Interviewer: The target is a bacterial acetyltransferase of the CysE/LacA/LpxA/NodL family: MRKVMSYRGLNPEIHESVFLADGCRVIGDVKIGEHSSVWFNTVIRGDVCPITIGEKTSVQDNSTLHVTHDTGPLKIGSNVTIGHAATLHACTVEDNVLIGMSATLLDHCVVEPWSIVAAGSLVKQGFRVPTGMLVAGVPAKVIRPITDDERKNIAESPENYVRYVAHYREGGYEGR

The starting binder is a nanobody: EVQLVESGGGLVQAGGSLRLSCVASGITLEDDINAWYRQPPGNERDWVATILGENKYYADSVKGRFTVSRDNAKNTLYLQMNSLEPEDTATYYCWDFEHDIWGQGTLVTVSS

Here is the predicted structure of the unmutated complex.
């Protein structure tokens, strides 16, 4: 099955280092920076607005990244960990963020750096997750500052995923 | 019936102190996450403090001046506010994470 597809002449621009696992789909106006990874069955569909993804960002298994036409691009920074089965729609995620598994981020929300969106949370349209905070719930609300251990984990996770990709490739799975 | 009821607000001069209370009924605060928020006039609700188990967390603007605590026997959340400043003027709300409920709020006015 084809992983990378054009949309009306718009071709994804994916750095050669990026890992593309089986079953993933990357469509249209999508830019993905160095050492990022797109895991199994994840859909990144930049058809009606652009999607940008920085460096060392992991978009983990079964996630959905989409946009809103004309006014709703999806912007994802560097060193972001997007957990399994997350849904990000027309929002902004800045550098050094952890998006917990099964979280949903709605249009025009902004997740500032060094923040955690707890697993299963709903970040409603237009909500701003302040720098350095943990948010949780449906709808998500500020719970507390992240801890020192959480900050360390945010920093380490991108490096871990670069290493995991290297392990897959050592075993003969190139992820291209 | 499930509710949170704040009390203890009022008018206080800068440098003064107040203690807010939030009594829960129909739910148990023990082993839950509870927080104080405040809404300054004409602004959105801002996070102030959270109690989670034995841990307490504070917004930078109130750290060192405010103390959150909980009395599980009375099922009551407290906010001790010291060294109050005019920018602390707001309606203060307590919030329960597990049930996602808010109290009605209690107004604190700090005059210069």
């Amino acid at each position: 099955m084809r992983k990378v597809m054009s949309y009306r002449g718009l071709n994804p621009e994916i750095h050669e280092s990026v890992f593309l696992a089986d079953g993933c789909r990357v469509i249209g106006d999508v830019k993905i920076g160095e050492h990022s990874s797109v895991w199994f069955n994840t859909v990144i569909r930049g058809d009606v607005c652009p999607i940008t993804i920085g460096e060392k960002t992991s978009v983990q298994d079964n996630s959905t990244l989409h946009v809103t036409h004309d006014t709703g691009p999806l912007k994802i920074g560097s060193n972001v960990t997007i957990g399994h089965a997350a849904t990000l729609h027309a929002c902004t995620v800045e550098d050094n963020v952890l998006i917990g598994m099964s979280a949903t981020l709605l249009d025009h929300c902004v997740v500032e750096p060094w923040s955690i969106v707890a697993a299963g949370s709903l970040v409603k349209q237009g909500f701003r997750v302040p720098t350095g905070m943990l948010v949780a719930g449906v709808p998500a609300k500020v719970i507390r500052p992240i801890t020192d251990d959480e900050r360390k984990n945010i920093a380490e996770s991108p490096e871990n995923y670069v290493r995991y990709v290297a392990h897959y490739r050592e075993g003969g799975y190139e992820g291209r | 019936e499930v509710q949170l009821v704040e009390s203890g607000g009022g008018l206080v001069q800068a440098g003064g102190s107040l203690r807010l209370s939030c009594v829960a009924s129909g739910i148990t605060l023990e082993d839950d996450i509870n927080a104080w928020y405040r809404q300054p006039p004409g602004n959105e609700r801002d996070w102030v403090a959270t109690i989670l188990g034995e841990n307490k967390y504070y917004a930078d603007s109130v750290k060192g001046r405010f103390t959150v605590s909980r009395d599980n026997a009375k099922n009551t959340l407290y906010l001790q506010m010291n060294s109050l400043e005019p920018e602390d003027t707001a309606t203060y709300y307590c919030w329960d994470f597990e049930h996602d409920i808010w109290g009605q709020g209690t107004l604190v006015t700090v005059s210069s």

Where do they meet?

Designer: Mainly along the target strand from Lys141 to Pro145, with Met133 and Ala136 nearby. The binder's Tyr37 hydrogen-bonds to the target backbone at Val142, and its Trp47 and Thr50 do so at Ile143. All structures and binding effects here are computed, not measured. Numbering is sequential along each chain, not by an antibody scheme.

Interviewer: E54G/E98D/H99N changes residues in the binder's CDR2 and CDR3 loops that have no stable target contact. Is it predicted to be an improvement?

Designer: Yes, and it carries forward. The new residues make no stable contact either, but binder Ile33 now rests against target Ile143. The loops may settle differently, though no single mutation can take the credit.

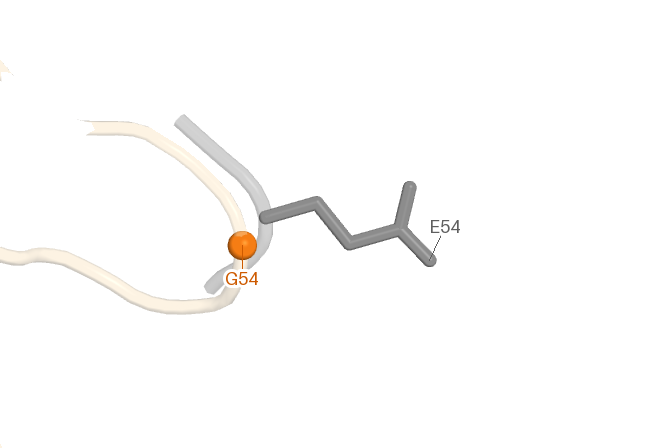
E54G, with no target residue near enough to draw; close-ups show old side chains gray, new ones orange and target residues blue. In every panel, a dashed line is a polar contact in that particular model; the description keeps to bonds found in a majority of the models.

Interviewer: Binder Tyr57 lies against target Arg144 and Pro145, and binder Phe97 against Ala136, Gly137 and Ile143. Does Y57M/F97G tend to improve or spoil binding?

Designer: It spoils predicted binding badly, leaving no reliable pose. Removing both rings probably strips away too much packing surface.

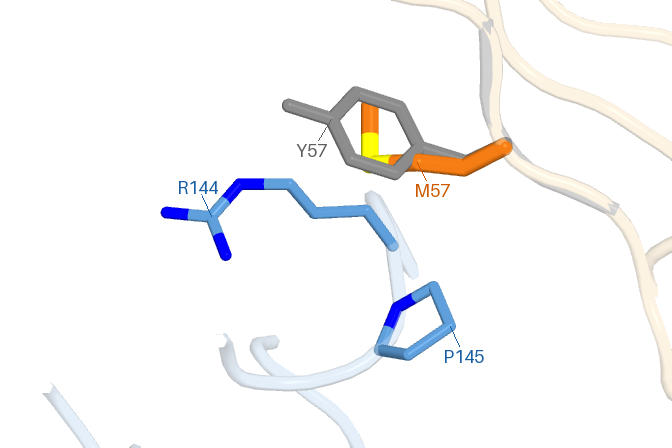
Y57M, overlaid on the earlier pose, with target Arg144 and Pro145.

Interviewer: I33Y/T50Y replaces binder residues that both touch target Ile143. Is it likely to gain or lose affinity?

Designer: Likely to lose a great deal. No convincing complex emerges, perhaps because tyrosines are too bulky for the space around Ile143.

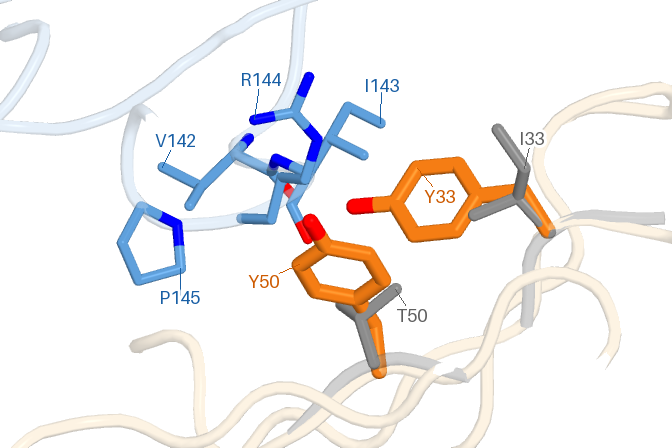
I33Y/T50Y on the earlier pose, with target Val142 through Pro145.

Interviewer: Binder Asp32 and Asp98 have no lasting target contact. Is binding preserved, improved or reduced following D32N/D98E?

Designer: Reduced, in the prediction. One mutation removes a charge and the other restores the longer acid, but neither residue engages the target, so contacts don't explain the loss.

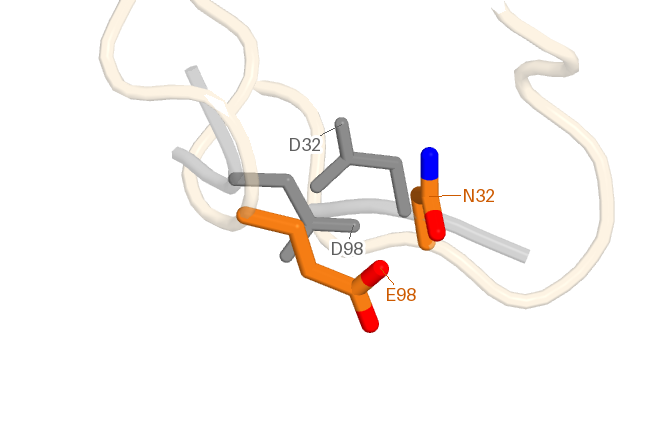
D32N/D98E, with no target residue close enough to show.

Interviewer: Y57W/Y58S/F97L changes the binder rings over target Arg144 and Ala136, plus binder Tyr58, which grazes Pro145. Is it predicted to beat the best design so far?

Designer: No, it is a large step backward, with no dependable pose. Tryptophan may crowd position 57, or leucine may cover less surface than phenylalanine; the effects can't be separated.

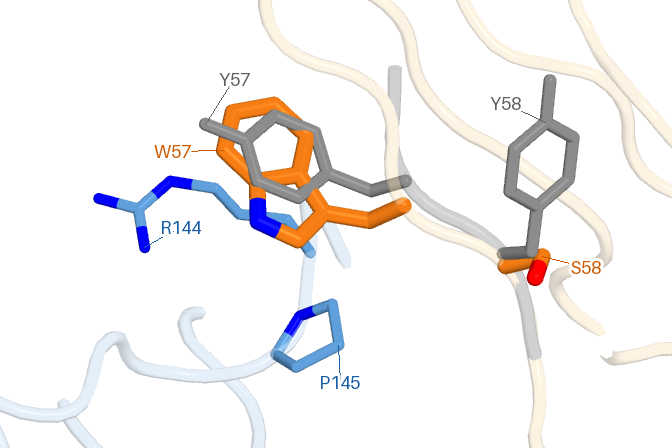
Y57W/Y58S beside target Arg144 and Pro145.

Interviewer: Binder Ile33 and Thr50 meet target Ile143, while binder Leu52 brushes Ile143 and Arg144. Does I33L/T50I/L52F help or harm binding?

Designer: It greatly harms modelled binding, and the binder's placement becomes uncertain. Extra hydrophobic bulk might seem to suit an isoleucine, but shape, or threonine's hydroxyl, may matter more.

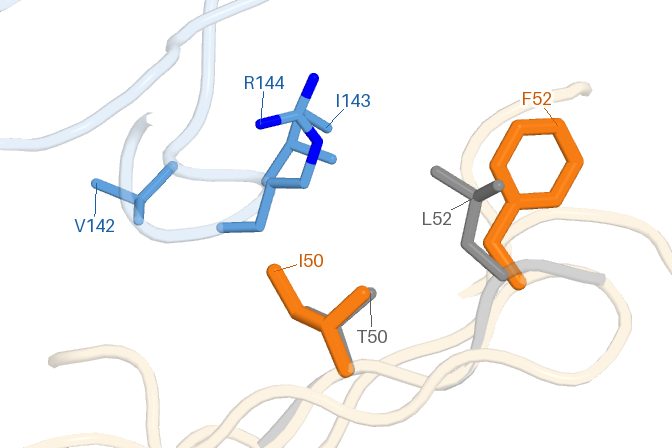
T50I/L52F on the earlier pose, with target Val142, Ile143 and Arg144.

Interviewer: L52I/Y58F/D100N alters the binder's glancing contacts at 52 and 58, and its Asp100, which forms a salt bridge with target Lys141. Should affinity rise or fall?

Designer: It is expected to fall sharply, and no trustworthy pose remains. Neutral asparagine cannot keep the salt bridge, a plausible cause, although the other mutations may contribute.

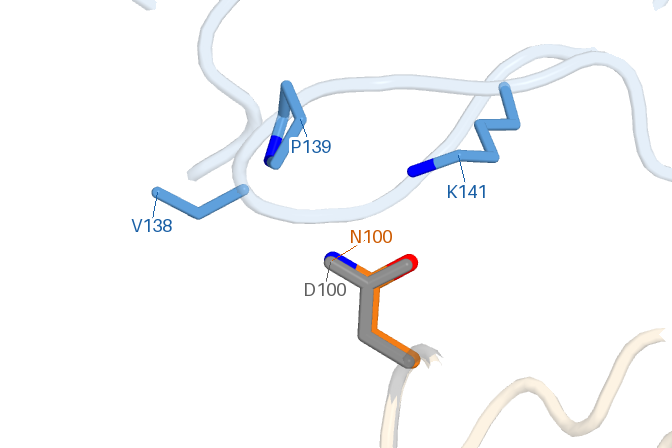
D100N on the earlier pose, with target Val138, Pro139 and Lys141.

Interviewer: Binder Asn55 has no steady partner, and binder Phe97 covers target Ala136, Gly137 and Ile143. How does binding fare after N55D/F97Y?

Designer: Predicted binding improves, and both mutations are kept. Tyr97 covers the same residues, while Asp55 makes no steady contact. Keeping an aromatic ring probably preserves the fit against these small and hydrophobic residues, but the contacts don't reveal the source of the gain.

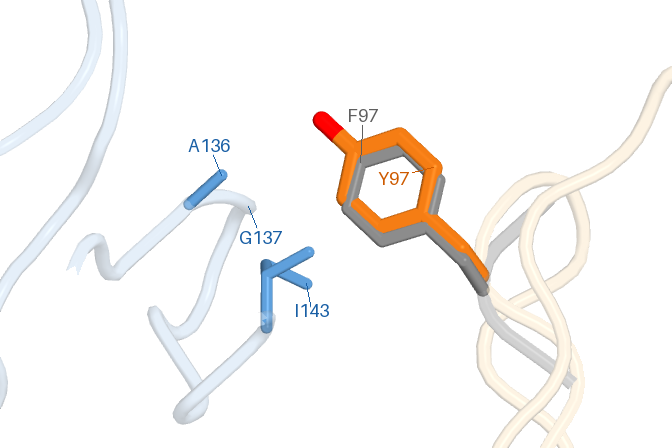
F97Y with target Ala136, Gly137 and Ile143.

Interviewer: Y57R/D100L replaces the binder's ring on target Arg144 and Pro145 and its acid paired with Lys141. Is that a predicted improvement?

Designer: No, a major setback, without a credible pose. Arginine may repel target Arg144, and leucine offers Lys141 no opposite charge.

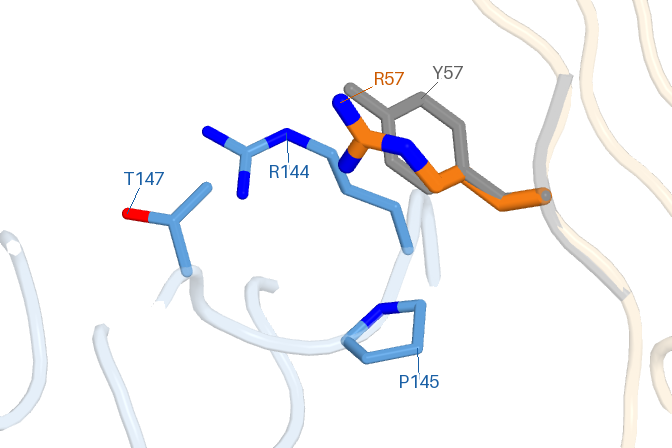
Y57R on the earlier pose, with target Arg144, Pro145 and Thr147.

Interviewer: Binder Thr50 hydrogen-bonds to target Ile143, which binder Leu52 skims along with Arg144. Does T50Q/L52Y tend to strengthen or weaken binding?

Designer: Computed binding weakens greatly, and the arrangement is unresolved. Longer side chains may keep the binder from approaching the target backbone closely.

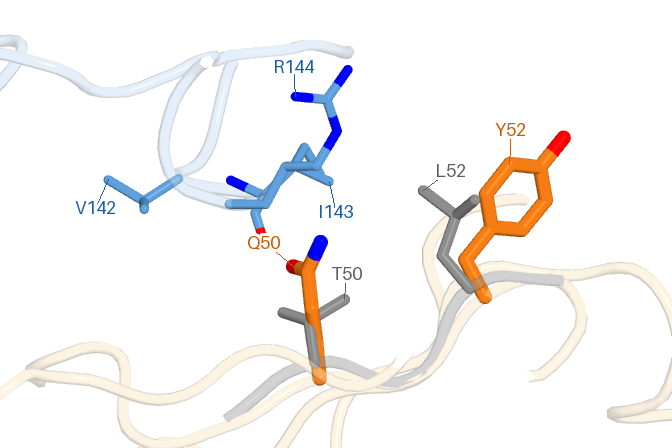
T50Q/L52Y on the earlier pose, with target Val142, Ile143 and Arg144.

Interviewer: I33L/T50M/W95R changes binder residues surrounding target Ile143, with Trp95 also lying against target Lys141. Is affinity likely to grow or shrink?

Designer: Likely to shrink severely, with no reliable complex. Among the possible causes, arginine replaces a broad packing surface with a positive charge beside the target's lysine.

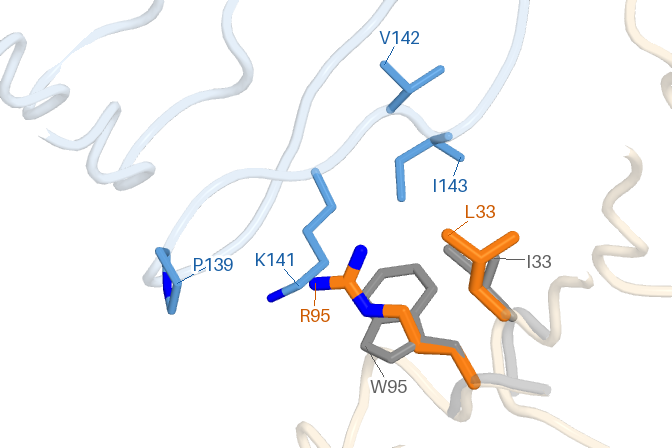
I33L/W95R on the earlier pose, with target Lys141, Val142 and Ile143.

Interviewer: Binder Tyr57 contacts target Arg144, while binder Trp95 and Asp100 meet Lys141. Is binding preserved, improved or reduced with Y57D/W95E/D100W?

Designer: Greatly reduced in the model, which cannot place the binder with confidence. Acids near basic residues look complementary, but probably cannot make up for the lost rings and original salt bridge.

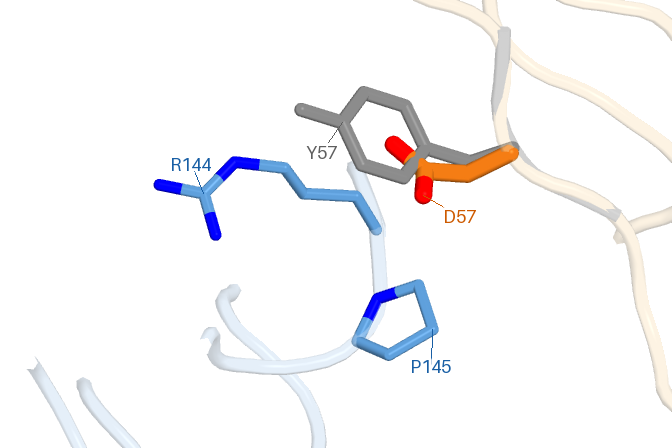
Y57D on the earlier pose, with target Arg144 and Pro145.

Interviewer: Binder Asp32 has no stable contact, and binder Leu52 only grazes target Ile143 and Arg144. Is D32N/L52E predicted to improve on the best design so far?

Designer: Yes, and both mutations carry forward. Glu52 forms a salt bridge with target Arg144, while Asn32 still has no partner. The bridge is the likeliest explanation, adding charge pairing without sacrificing a ring, though L52E is not tested alone.

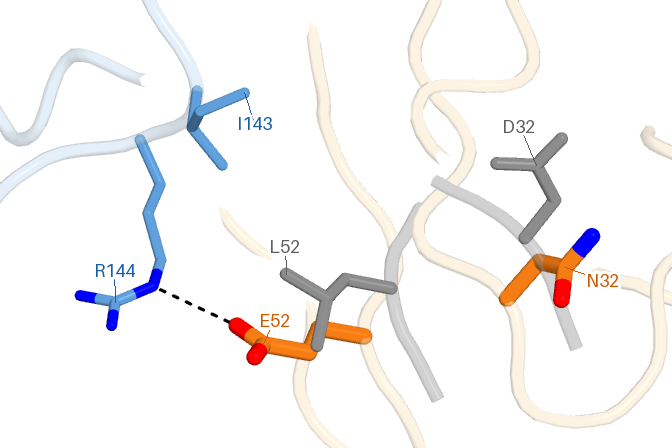
D32N/L52E with target Ile143 and Arg144.

Interviewer: Binder Tyr97 now rests on target Ala136 and Ile143, and binder Asp100 hardly reaches Lys141. Does Y97I/D100Q improve or spoil binding?

Designer: It spoils predicted binding severely, leaving no clear pose. Branched isoleucine may be a poor substitute for a flat ring, and the acid may help even at a distance.

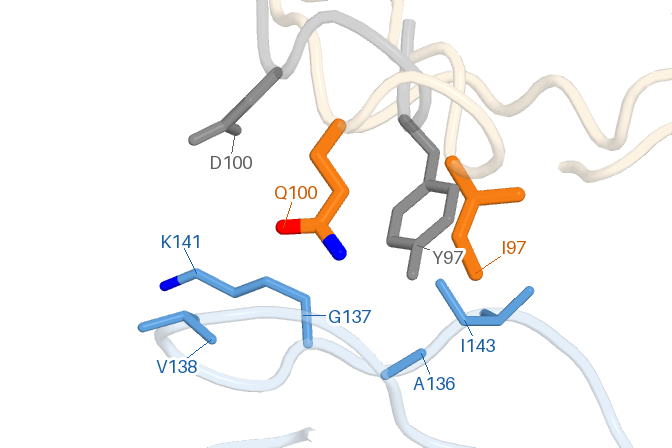
Y97I/D100Q with target Ala136, Gly137, Lys141 and Ile143.

Interviewer: Y57L/W95F shrinks the binder's side chain on target Arg144 and Pro145, and the one on Lys141 and Ile143. Is a gain or loss of affinity likely?

Designer: A large loss is likely, and the pose is uncertain. Both replacements are hydrophobic, which suggests that size and shape matter at one or both positions.

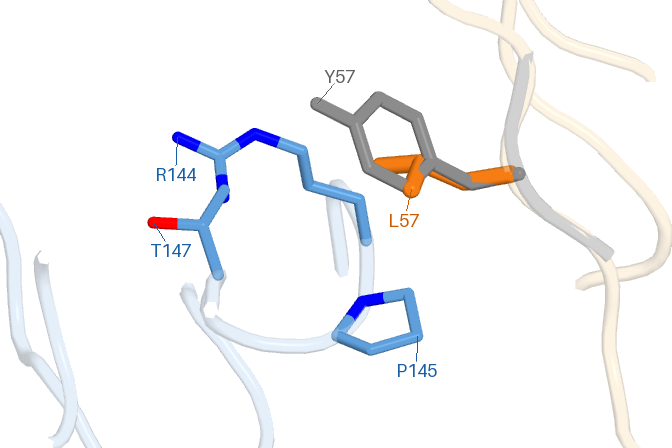
Y57L on the earlier pose, with target Arg144, Pro145 and Thr147.

Interviewer: Y57H/Y97V replaces the binder tyrosines covering target Arg144 and Pro145, and Ala136 and Ile143. What happens to binding?

Designer: It is predicted to be reduced. His57 keeps tyrosine's partners, while Val97 retains target Ile143 but loses Ala136. Valine's shorter reach may be responsible, though histidine could also pack less well.

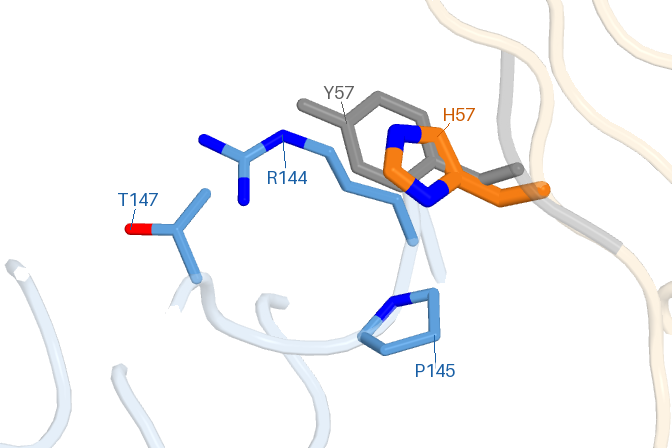
Y57H with target Arg144, Pro145 and Thr147.

Interviewer: Binder Ile33 touches target Ile143, and binder Glu52 and Tyr57 both engage Arg144. Is I33F/E52D/Y57L predicted to be a step forward?

Designer: No, a long step back, with no convincing placement. Phenylalanine may crowd Ile143, aspartate may fall short of Arg144, and leucine lacks the flat face of tyrosine.

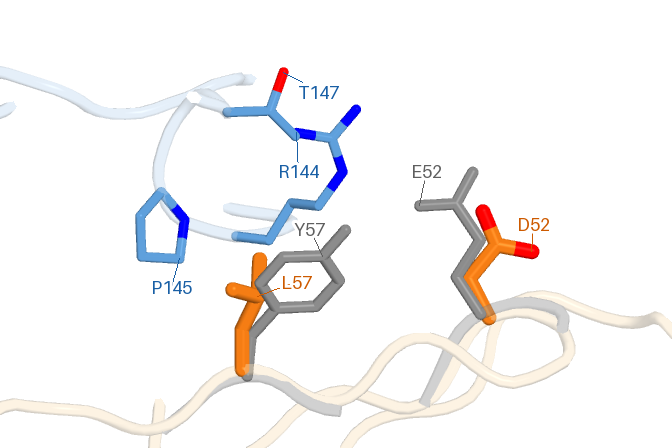
E52D/Y57L on the earlier pose, with target Arg144, Pro145 and Thr147.

Interviewer: I33S/Y57F alters the binder's isoleucine on target Ile143 and its tyrosine on Arg144 and Pro145. Does it tend to help or hurt?

Designer: It hurts predicted binding greatly. Phe57 keeps the same partners and binder Thr50 gains contact with target Arg144, but Ser33 no longer holds Ile143. That lost hydrophobic contact is a plausible cause, although tyrosine's missing hydroxyl could matter too.

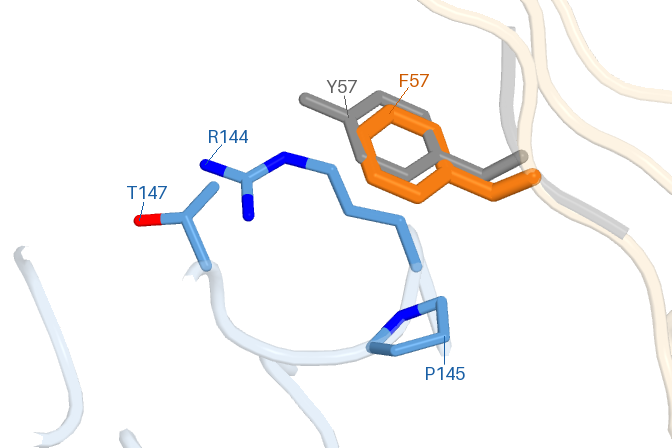
Y57F with target Arg144, Pro145 and Thr147.

Interviewer: Which design comes out best overall?

Designer: The one carrying D32N/L52E/E54G/N55D/F97Y/E98D/H99N. It has a confidently modelled interface and is predicted to be far better than the start: EVQLVESGGGLVQAGGSLRLSCVASGITLEDNINAWYRQPPGNERDWVATIEGGDKYYADSVKGRFTVSRDNAKNTLYLQMNSLEPEDTATYYCWDYDNDIWGQGTLVTVSS

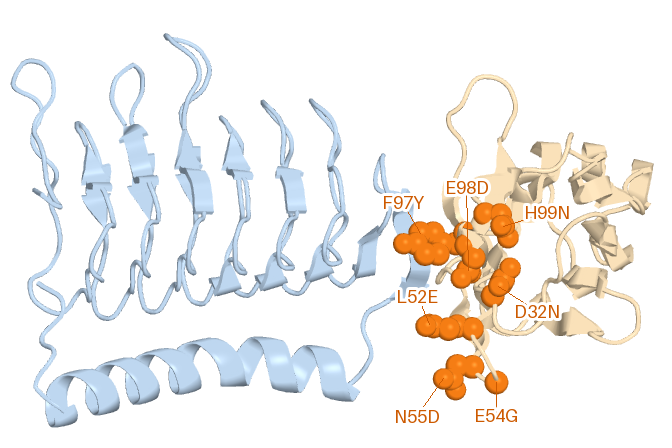
The whole final complex, target pale blue and binder pale orange, with side chains that differ from the start as orange spheres.

Interviewer: What does this target want from a binder?

Designer: The predictions favor backbone hydrogen bonds to its strand, surrounded by close packing. Binder Tyr37, Trp47 and Thr50 supply those bonds, with Trp47 also spreading over target Met133, Val142, Arg144 and Pro145. Around target Ile143, they favor the binder's aliphatic Ile33, compact Thr50, broad Trp95 and an aromatic ring at 97 that reaches Ala136.

The target's basic residues appear to want packing as well as charge. Binder Tyr57 covers target Arg144 and Pro145, with Glu52 adding a salt bridge, while binder Trp95 and Trp102 lie against Lys141. Binder Asp100 seems worth keeping, although its bridge fades in the best design.

The predictions disfavor enlarging binder position 50, shrinking the aromatic side chains, or placing positive charges beside target Lys141 and Arg144. Since the mutations come in groups, these are inferences, but they point toward keeping the rings and adding complementary charge from a lightly engaged position nearby.